A binder for this site on deoxynucleotide monophosphate kinase faced a mixed chemical problem: a largely helical surface where exposed aromatic and aliphatic side chains lay among many acidic groups and a few basic ones. Covering greasy surface generally helps proteins associate, whereas taking water away from a charge carries a cost.

The target sequence was: MAKIIGLTGLAGVGKDTFARALQRSYLNAGTTARIGGFADFIRHIATGCGFDVHDRAKKEKRVLFNWSVLSDRLFNAIESYLQGRLTDNDRALLWTYTIEALEPRMFDDAGRSAISISPREFMQILGTEGGQRVRKTLWVELAVDQWRSLPGIVIVTDFRFEHEAAVLDRCICVTRKDVVRVNEHVSENLAEQLTNYTRPASLSHLLVELVANNGTIADLERQADSFAIA

The starting design, an 88-residue minibinder, was: MSEEELESLIPGDFSPEEVLEAFRELARRVLRRKGLDEEELDRVDPSSKTDAFVLFAKIMKLADPELKGIAMFFADAYIRALRRARRR

Structure prediction before any mutation:
């Protein structure tokens, strides 16, 4: 069963750079290591519906769909990616709740029902109003079940919720002195809380280890090597 | 059944509940003709939109092209009826 290592930290601390260094360190030490995402199945379903989920420039751009086409593609994508992973009832609820949440965006376009929606908007609705309404932990369960079927290490950098953090075997907080010194508006997200060791009570027993990114990439790589050996 | 024939079954002023009942009536006839189980049609609370969408999804899952087409059409009509009801 793969161990799940979560990386957290404020924007600009070099979290993704450390993730790649850590992956290399594990591979060099003879341990299979991969970078994963809790939203992987959300992205698969969105891709199956015809969204471009990888182009950052297009993620905010609304796309016009015929409603019947989008709702049918959503049904088929849920069946294609989640048959055998969720029960028949949970897949029906996932489709249902997502459709209910999409419906207010529908409009009449030349006598046909249509919807204008961006990849980001669609994935947020599928993820929250759809999947988390079925079960708060739905997407985490799917990701973890896939990862735990594999050996070695999975490094995760995209967690934002307590229920995502709850499945981590270890958590590494990447810090950078310039980011810590800048006055910030009060952060309400989990990454800020874990960075400051003011985590929610439900995560009070999660070991949070620190990596200071105050030097060169080589310094960061040495820290990754030290972590991978331990 | 053609889209025009299906549209004739749901006048434009039908409530969501009336659309759902029209769907149940047509789906029951088709299920009977195909020798398929009808029990899911009887397990819907007619005032529950969640129950209605779950029913549409379950009928679509039967992997019968005729039933899927009917369920998709009525799900769309049901949504349009919900929107009409909220605008009043």

All structures and effects on binding described here were computed, not measured. Each round made one substitution in the incumbent, the best design up to that point.

## Round 1: K68→L

In binder helix 5, K68 formed a salt bridge with target D72 and a hydrogen bond with target N76. With K68→L introduced, the predicted affinity fell, and the starting design stayed. The variant could not be placed reliably on the target, so any explanation was tentative, but leucine could have supplied neither polar interaction.

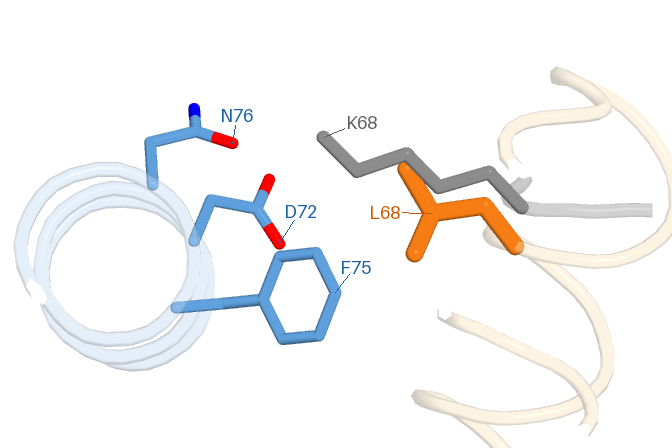
K68→L, with the old side chain in gray, the new one in orange, and target D72, F75 and N76 in blue. Only one of the repeated predictions is pictured each time, with dashes for its possible hydrogen bonds; some don't hold up in repeat predictions, and the text doesn't count them.

## Round 2: A57→M

A57, in binder helix 4, rested against target A92 and W95. With A57→M applied, modelled binding was greatly enhanced, and this variant became the incumbent. Methionine kept both neighbors and also reached target F75. The extra nonpolar contact may have helped in this background, although several contacts elsewhere shifted too.

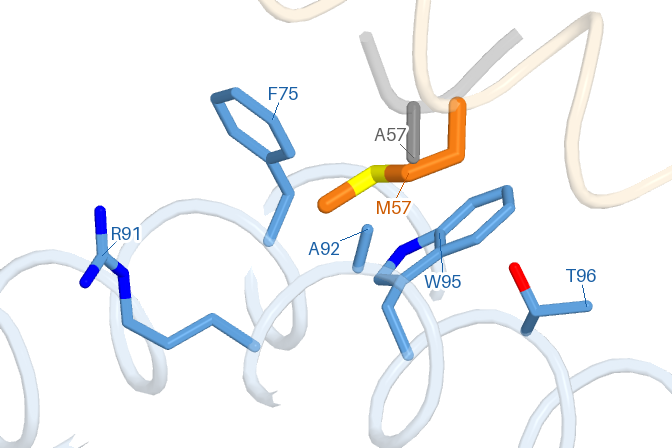
A57→M beside target F75, R91, A92, W95 and T96.

## Round 3: I79→W

I79, in binder helix 5, nestled among target W67, E103 and M106. Next to the incumbent, the I79→W variant was predicted to bind far worse and was dropped. No dependable bound arrangement emerged; the indole ring may have been too bulky for the space.

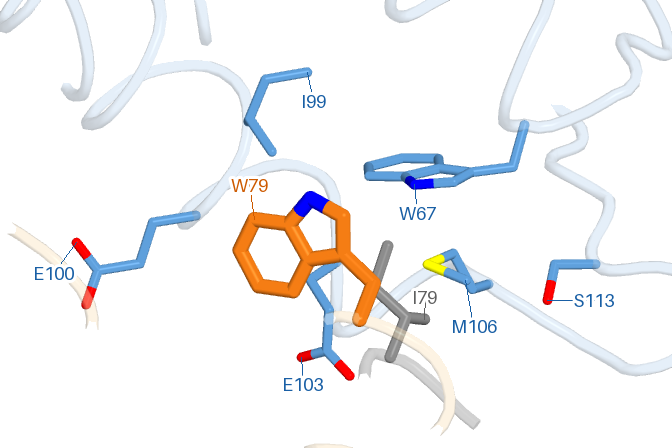
I79→W with target residues including W67, E103 and M106.

## Round 4: K61→Q

K61, in binder helix 4, touched target F75 and paired with target E79, but also lay near the target's positively charged R91. With K61→Q introduced, the computed affinity rose sharply, and Q61 joined M57 in the incumbent. Glutamine lay against target D88 and hydrogen-bonded to its backbone, while binder F53, V54 and K58 gained contacts with target W95, T96 and N89, respectively. Relief of charge repulsion probably outweighed the lost salt bridge.

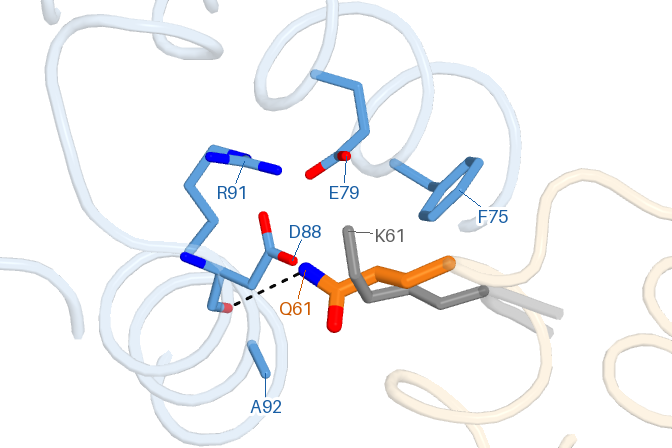
K61→Q amid target F75, E79, D88, R91 and A92.

## Round 5: M60→L

M60, in binder helix 4, spanned the aromatic rings of target F75 and W95. With M60→L applied, predicted binding was greatly reduced, so methionine stayed. Leucine retained only the F75 contact. Though also hydrophobic, its shorter, branched side chain apparently could not reach both rings.

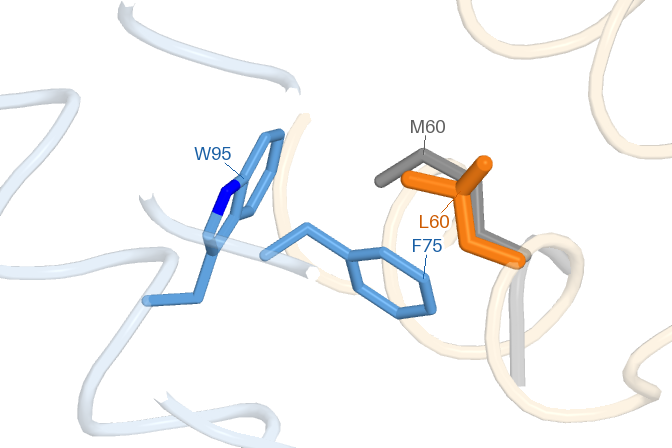
M60→L next to target F75 and W95.

## Round 6: I79→K

Binder I79 still sat against target W67, E103 and M106. Compared with the incumbent, the I79→K variant bound far worse in the model and was set aside. Lysine kept those neighbors and added a hydrogen bond to the backbone of target I99, which probably did not repay the cost of partly burying a charge. Together with the tryptophan result, this suggested a preference for a compact, nonpolar residue.

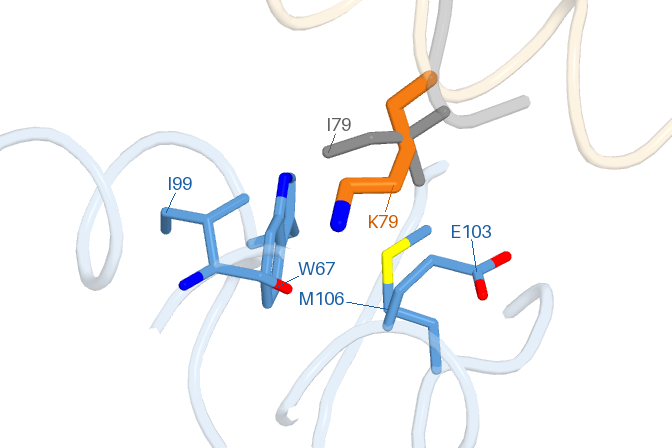
I79→K among target W67, I99, E103 and M106.

## Round 7: R86→M

R86, near the end of binder helix 5, formed a salt bridge with target E103. With R86→M introduced, the predicted affinity fell steeply, and arginine was retained. Methionine found no lasting partner. Binder R83 picked up a salt bridge to E103, but this apparently could not replace a positive charge at position 86.

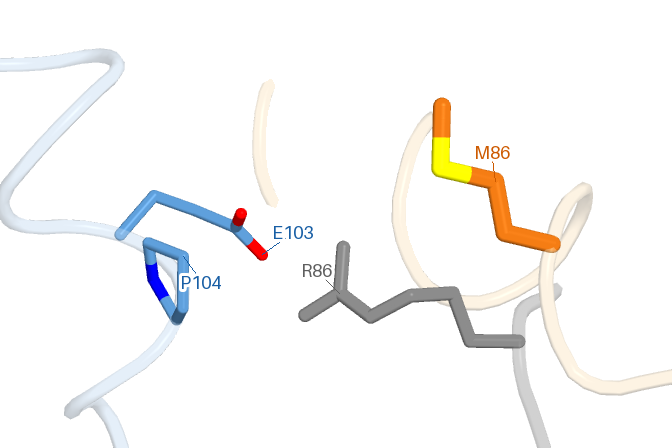
R86→M near target E103 and P104.

## Round 8: R80→L

R80, in binder helix 5, paired with target D108. With R80→L applied, binding was expected to be reduced, and the incumbent stood. Leucine only grazed target S113, leaving the missing salt bridge as the likely cause.

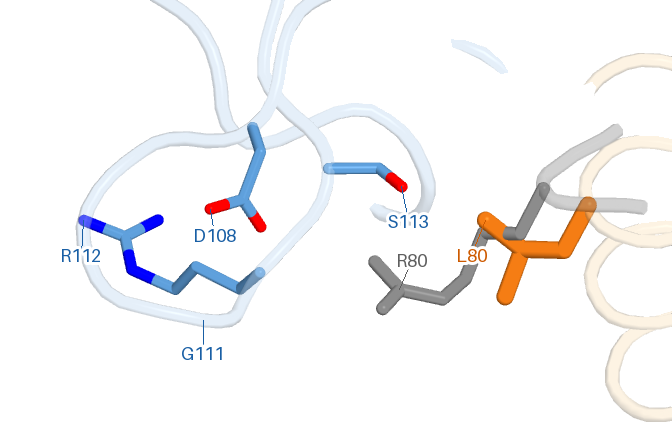
R80→L alongside target D108, G111, R112 and S113.

## Round 9: E3→D

E3, in binder helix 1, just brushed target R112. Next to the incumbent, the E3→D variant was computed to bind worse and was not kept. The shorter aspartate preserved the charge but made no persistent contact. So marginal an interaction did not readily explain the decline.

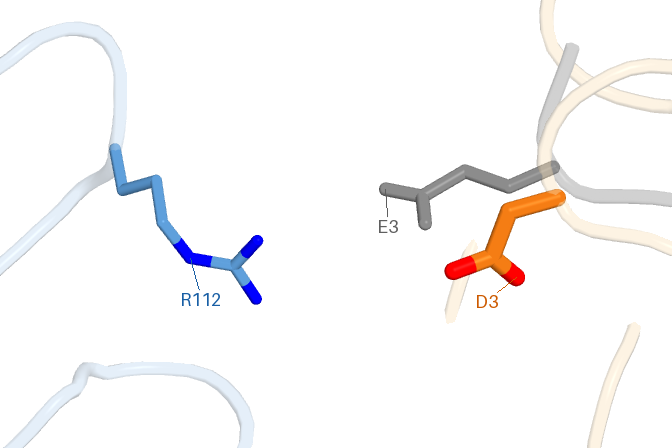
E3→D with target R112.

## Round 10: R87→F

R87, at the tip of binder helix 5, had no stable partner on the target. With R87→F introduced, the modelled affinity held roughly steady, and the incumbent was unchanged. Phenylalanine found no partner either, suggesting that this position lay outside the working interface.

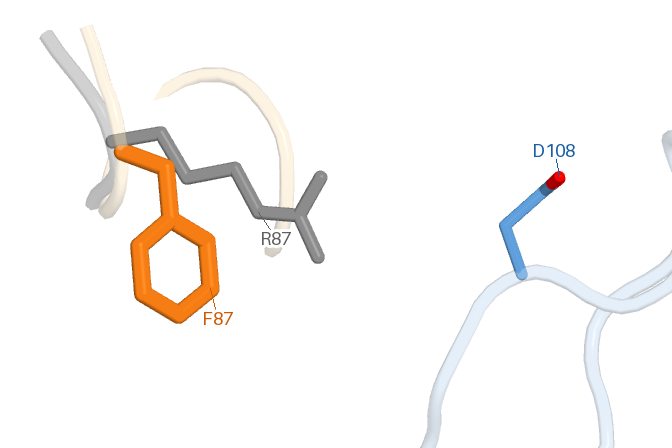
R87→F with target D108.

## Round 11: M72→V

M72, in binder helix 5, lay across target S71 and D72. With M72→V applied, predicted binding was reduced, and methionine remained. Valine made only glancing contact with target S68 and D72, presumably because it was too short to fill the gap.

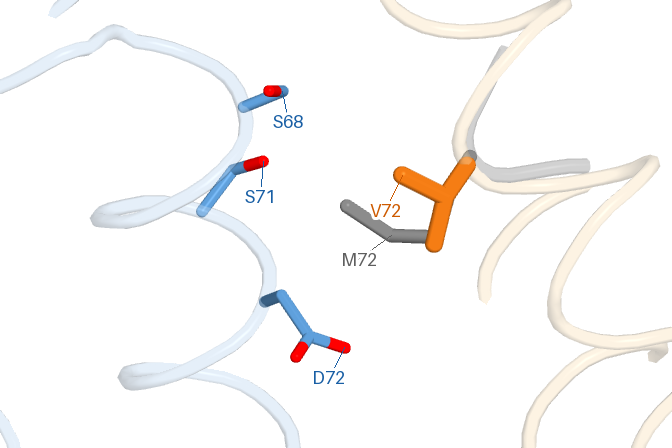
M72→V facing target S68, S71 and D72.

## Round 12: T50→S

T50, in binder helix 4, leaned on target E100 and hydrogen-bonded to it through both side chain and backbone. The T50→S variant was predicted to bind about as well as the incumbent, which kept its place. Serine still hydrogen-bonded to E100, suggesting that threonine's methyl group was dispensable.

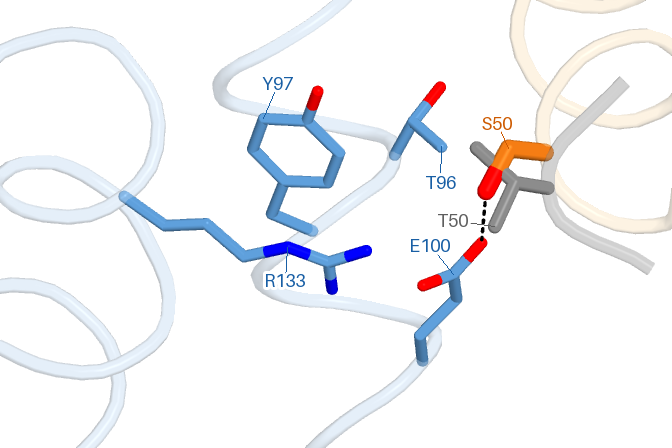
T50→S near target T96, Y97, E100 and R133.

## Round 13: M57→A

Binder M57, carried since round 2, contacted target F75, A92 and W95. With M57→A introduced, the computed affinity rose, and this variant became the incumbent, retaining Q61. Alanine gave up F75, but binder Q61 now touched that ring and hydrogen-bonded to target E79.

Positions 57 and 61 lay one helical turn apart, so their effects were plausibly coupled. Methionine had helped beside lysine, yet may have crowded glutamine. A substitution's value could thus reverse once its neighbor changed.

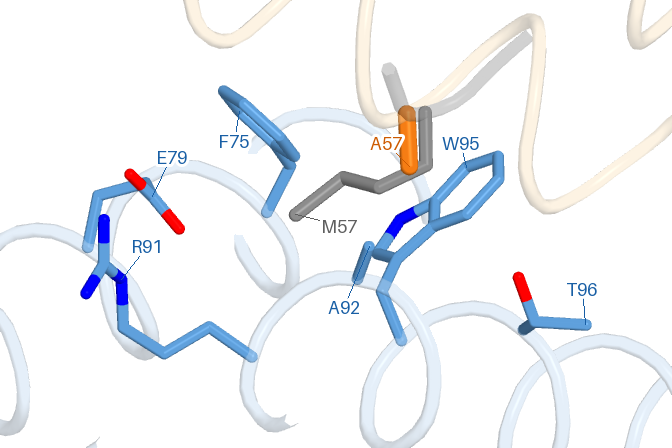
M57→A with target residues including F75, E79, A92 and W95.

## Round 14: Q61→L

Binder Q61 touched target F75 and D88, hydrogen-bonding to target E79 and the D88 backbone. With Q61→L applied, modelled binding was essentially maintained, and glutamine stayed. Leucine lost those hydrogen bonds but fitted against target F75, D88 and A92. That two different neutral residues served similarly supported the idea that lysine's charge had been the liability.

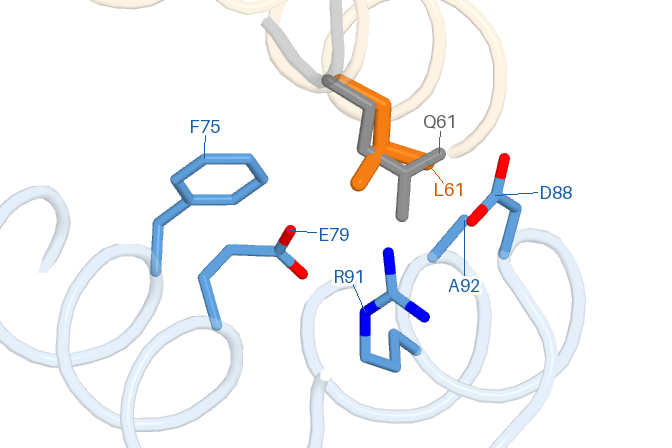
Q61→L amid target F75, E79, D88, R91 and A92.

## Round 15: R86→K

Binder R86 was still paired with target E103. Next to the incumbent, the R86→K variant was expected to bind about equally well, and it was not adopted. Lysine preserved the salt bridge. Set against methionine's result, this implied that the charge mattered more than the group carrying it.

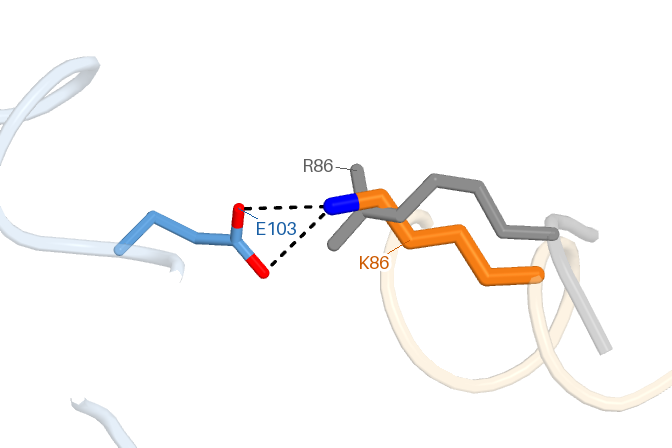
R86→K opposite target E103.

## Round 16: K68→H

Binder K68 rested on target F75 while forming a salt bridge with target D72 and a hydrogen bond with target N76. With K68→H introduced, the predicted affinity hardly moved, and lysine remained. Histidine kept the F75 contact and hydrogen-bonded to D72. A polar partner for that aspartate, which leucine could not offer, seemed sufficient.

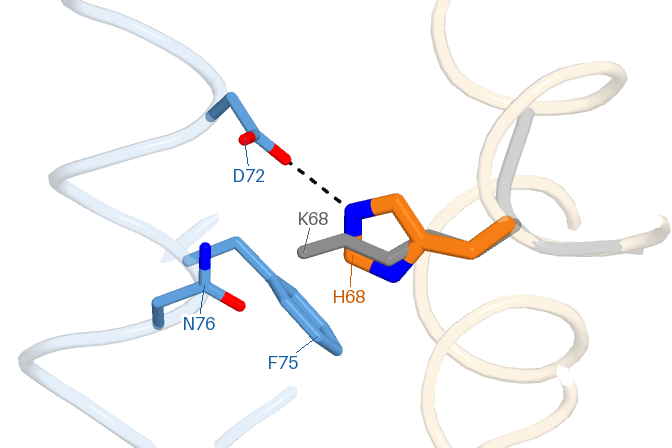
K68→H beside target D72, F75 and N76.

## Round 17: K49→Q

K49, in binder helix 4, only skimmed target E100. With K49→Q applied, computed binding stayed at about the same level, so the incumbent held. Glutamine hydrogen-bonded to E100 while binder T50 lost its backbone bond to the same residue, possibly an even trade.

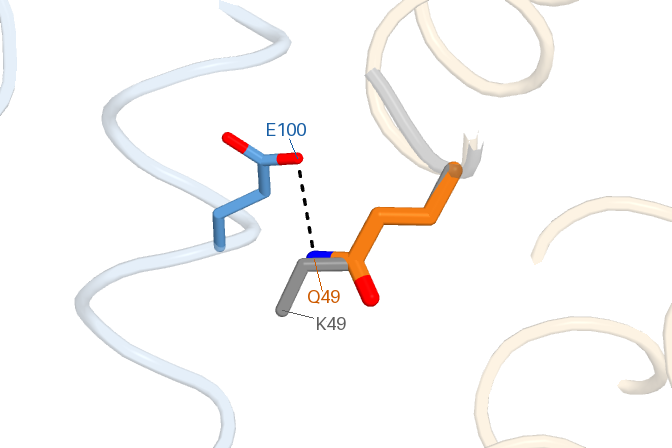
K49→Q near target E100.

## The resulting design

The best design was the round 13 variant. It differed from the start only by K61→Q and was predicted to bind far better, with a confidently modelled interface.

Its sequence was: MSEEELESLIPGDFSPEEVLEAFRELARRVLRRKGLDEEELDRVDPSSKTDAFVLFAKIMQLADPELKGIAMFFADAYIRALRRARRR

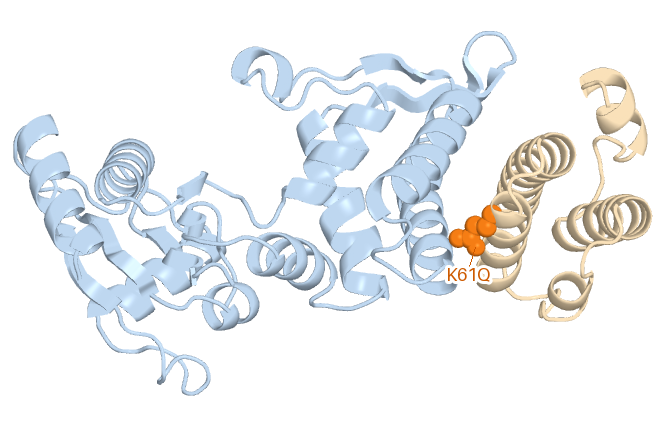
The whole final complex, with the target in pale blue, the binder in pale orange and the K61→Q side chain as orange spheres.

## What the predictions favored

Binder helices 4 and 5 carried the modelled interface. In helix 4, F53, V54, A57 and M60 covered the target surface around F75, A92, W95, T96 and I99. The predictions favored long, flexible methionine over the shorter branched residues tried at binder positions 60 and 72, and compact, nonpolar isoleucine at 79. At 61 they favored a neutral side chain, whether glutamine or leucine, and with glutamine there, a small residue at 57.

Around this core, the predictions favored partners for the target's acids: a hydroxyl at binder position 50 for E100, a hydrogen-bond donor at 68 for D72, arginine at 80 for D108, and arginine or lysine at 86 for E103. Binder positions 49 and 87 tolerated the substitutions tried. The choices to avoid were a positive charge at 61 near target R91, bulk or charge at 79, and nonpolar replacements for the polar partners at 68, 80 and 86.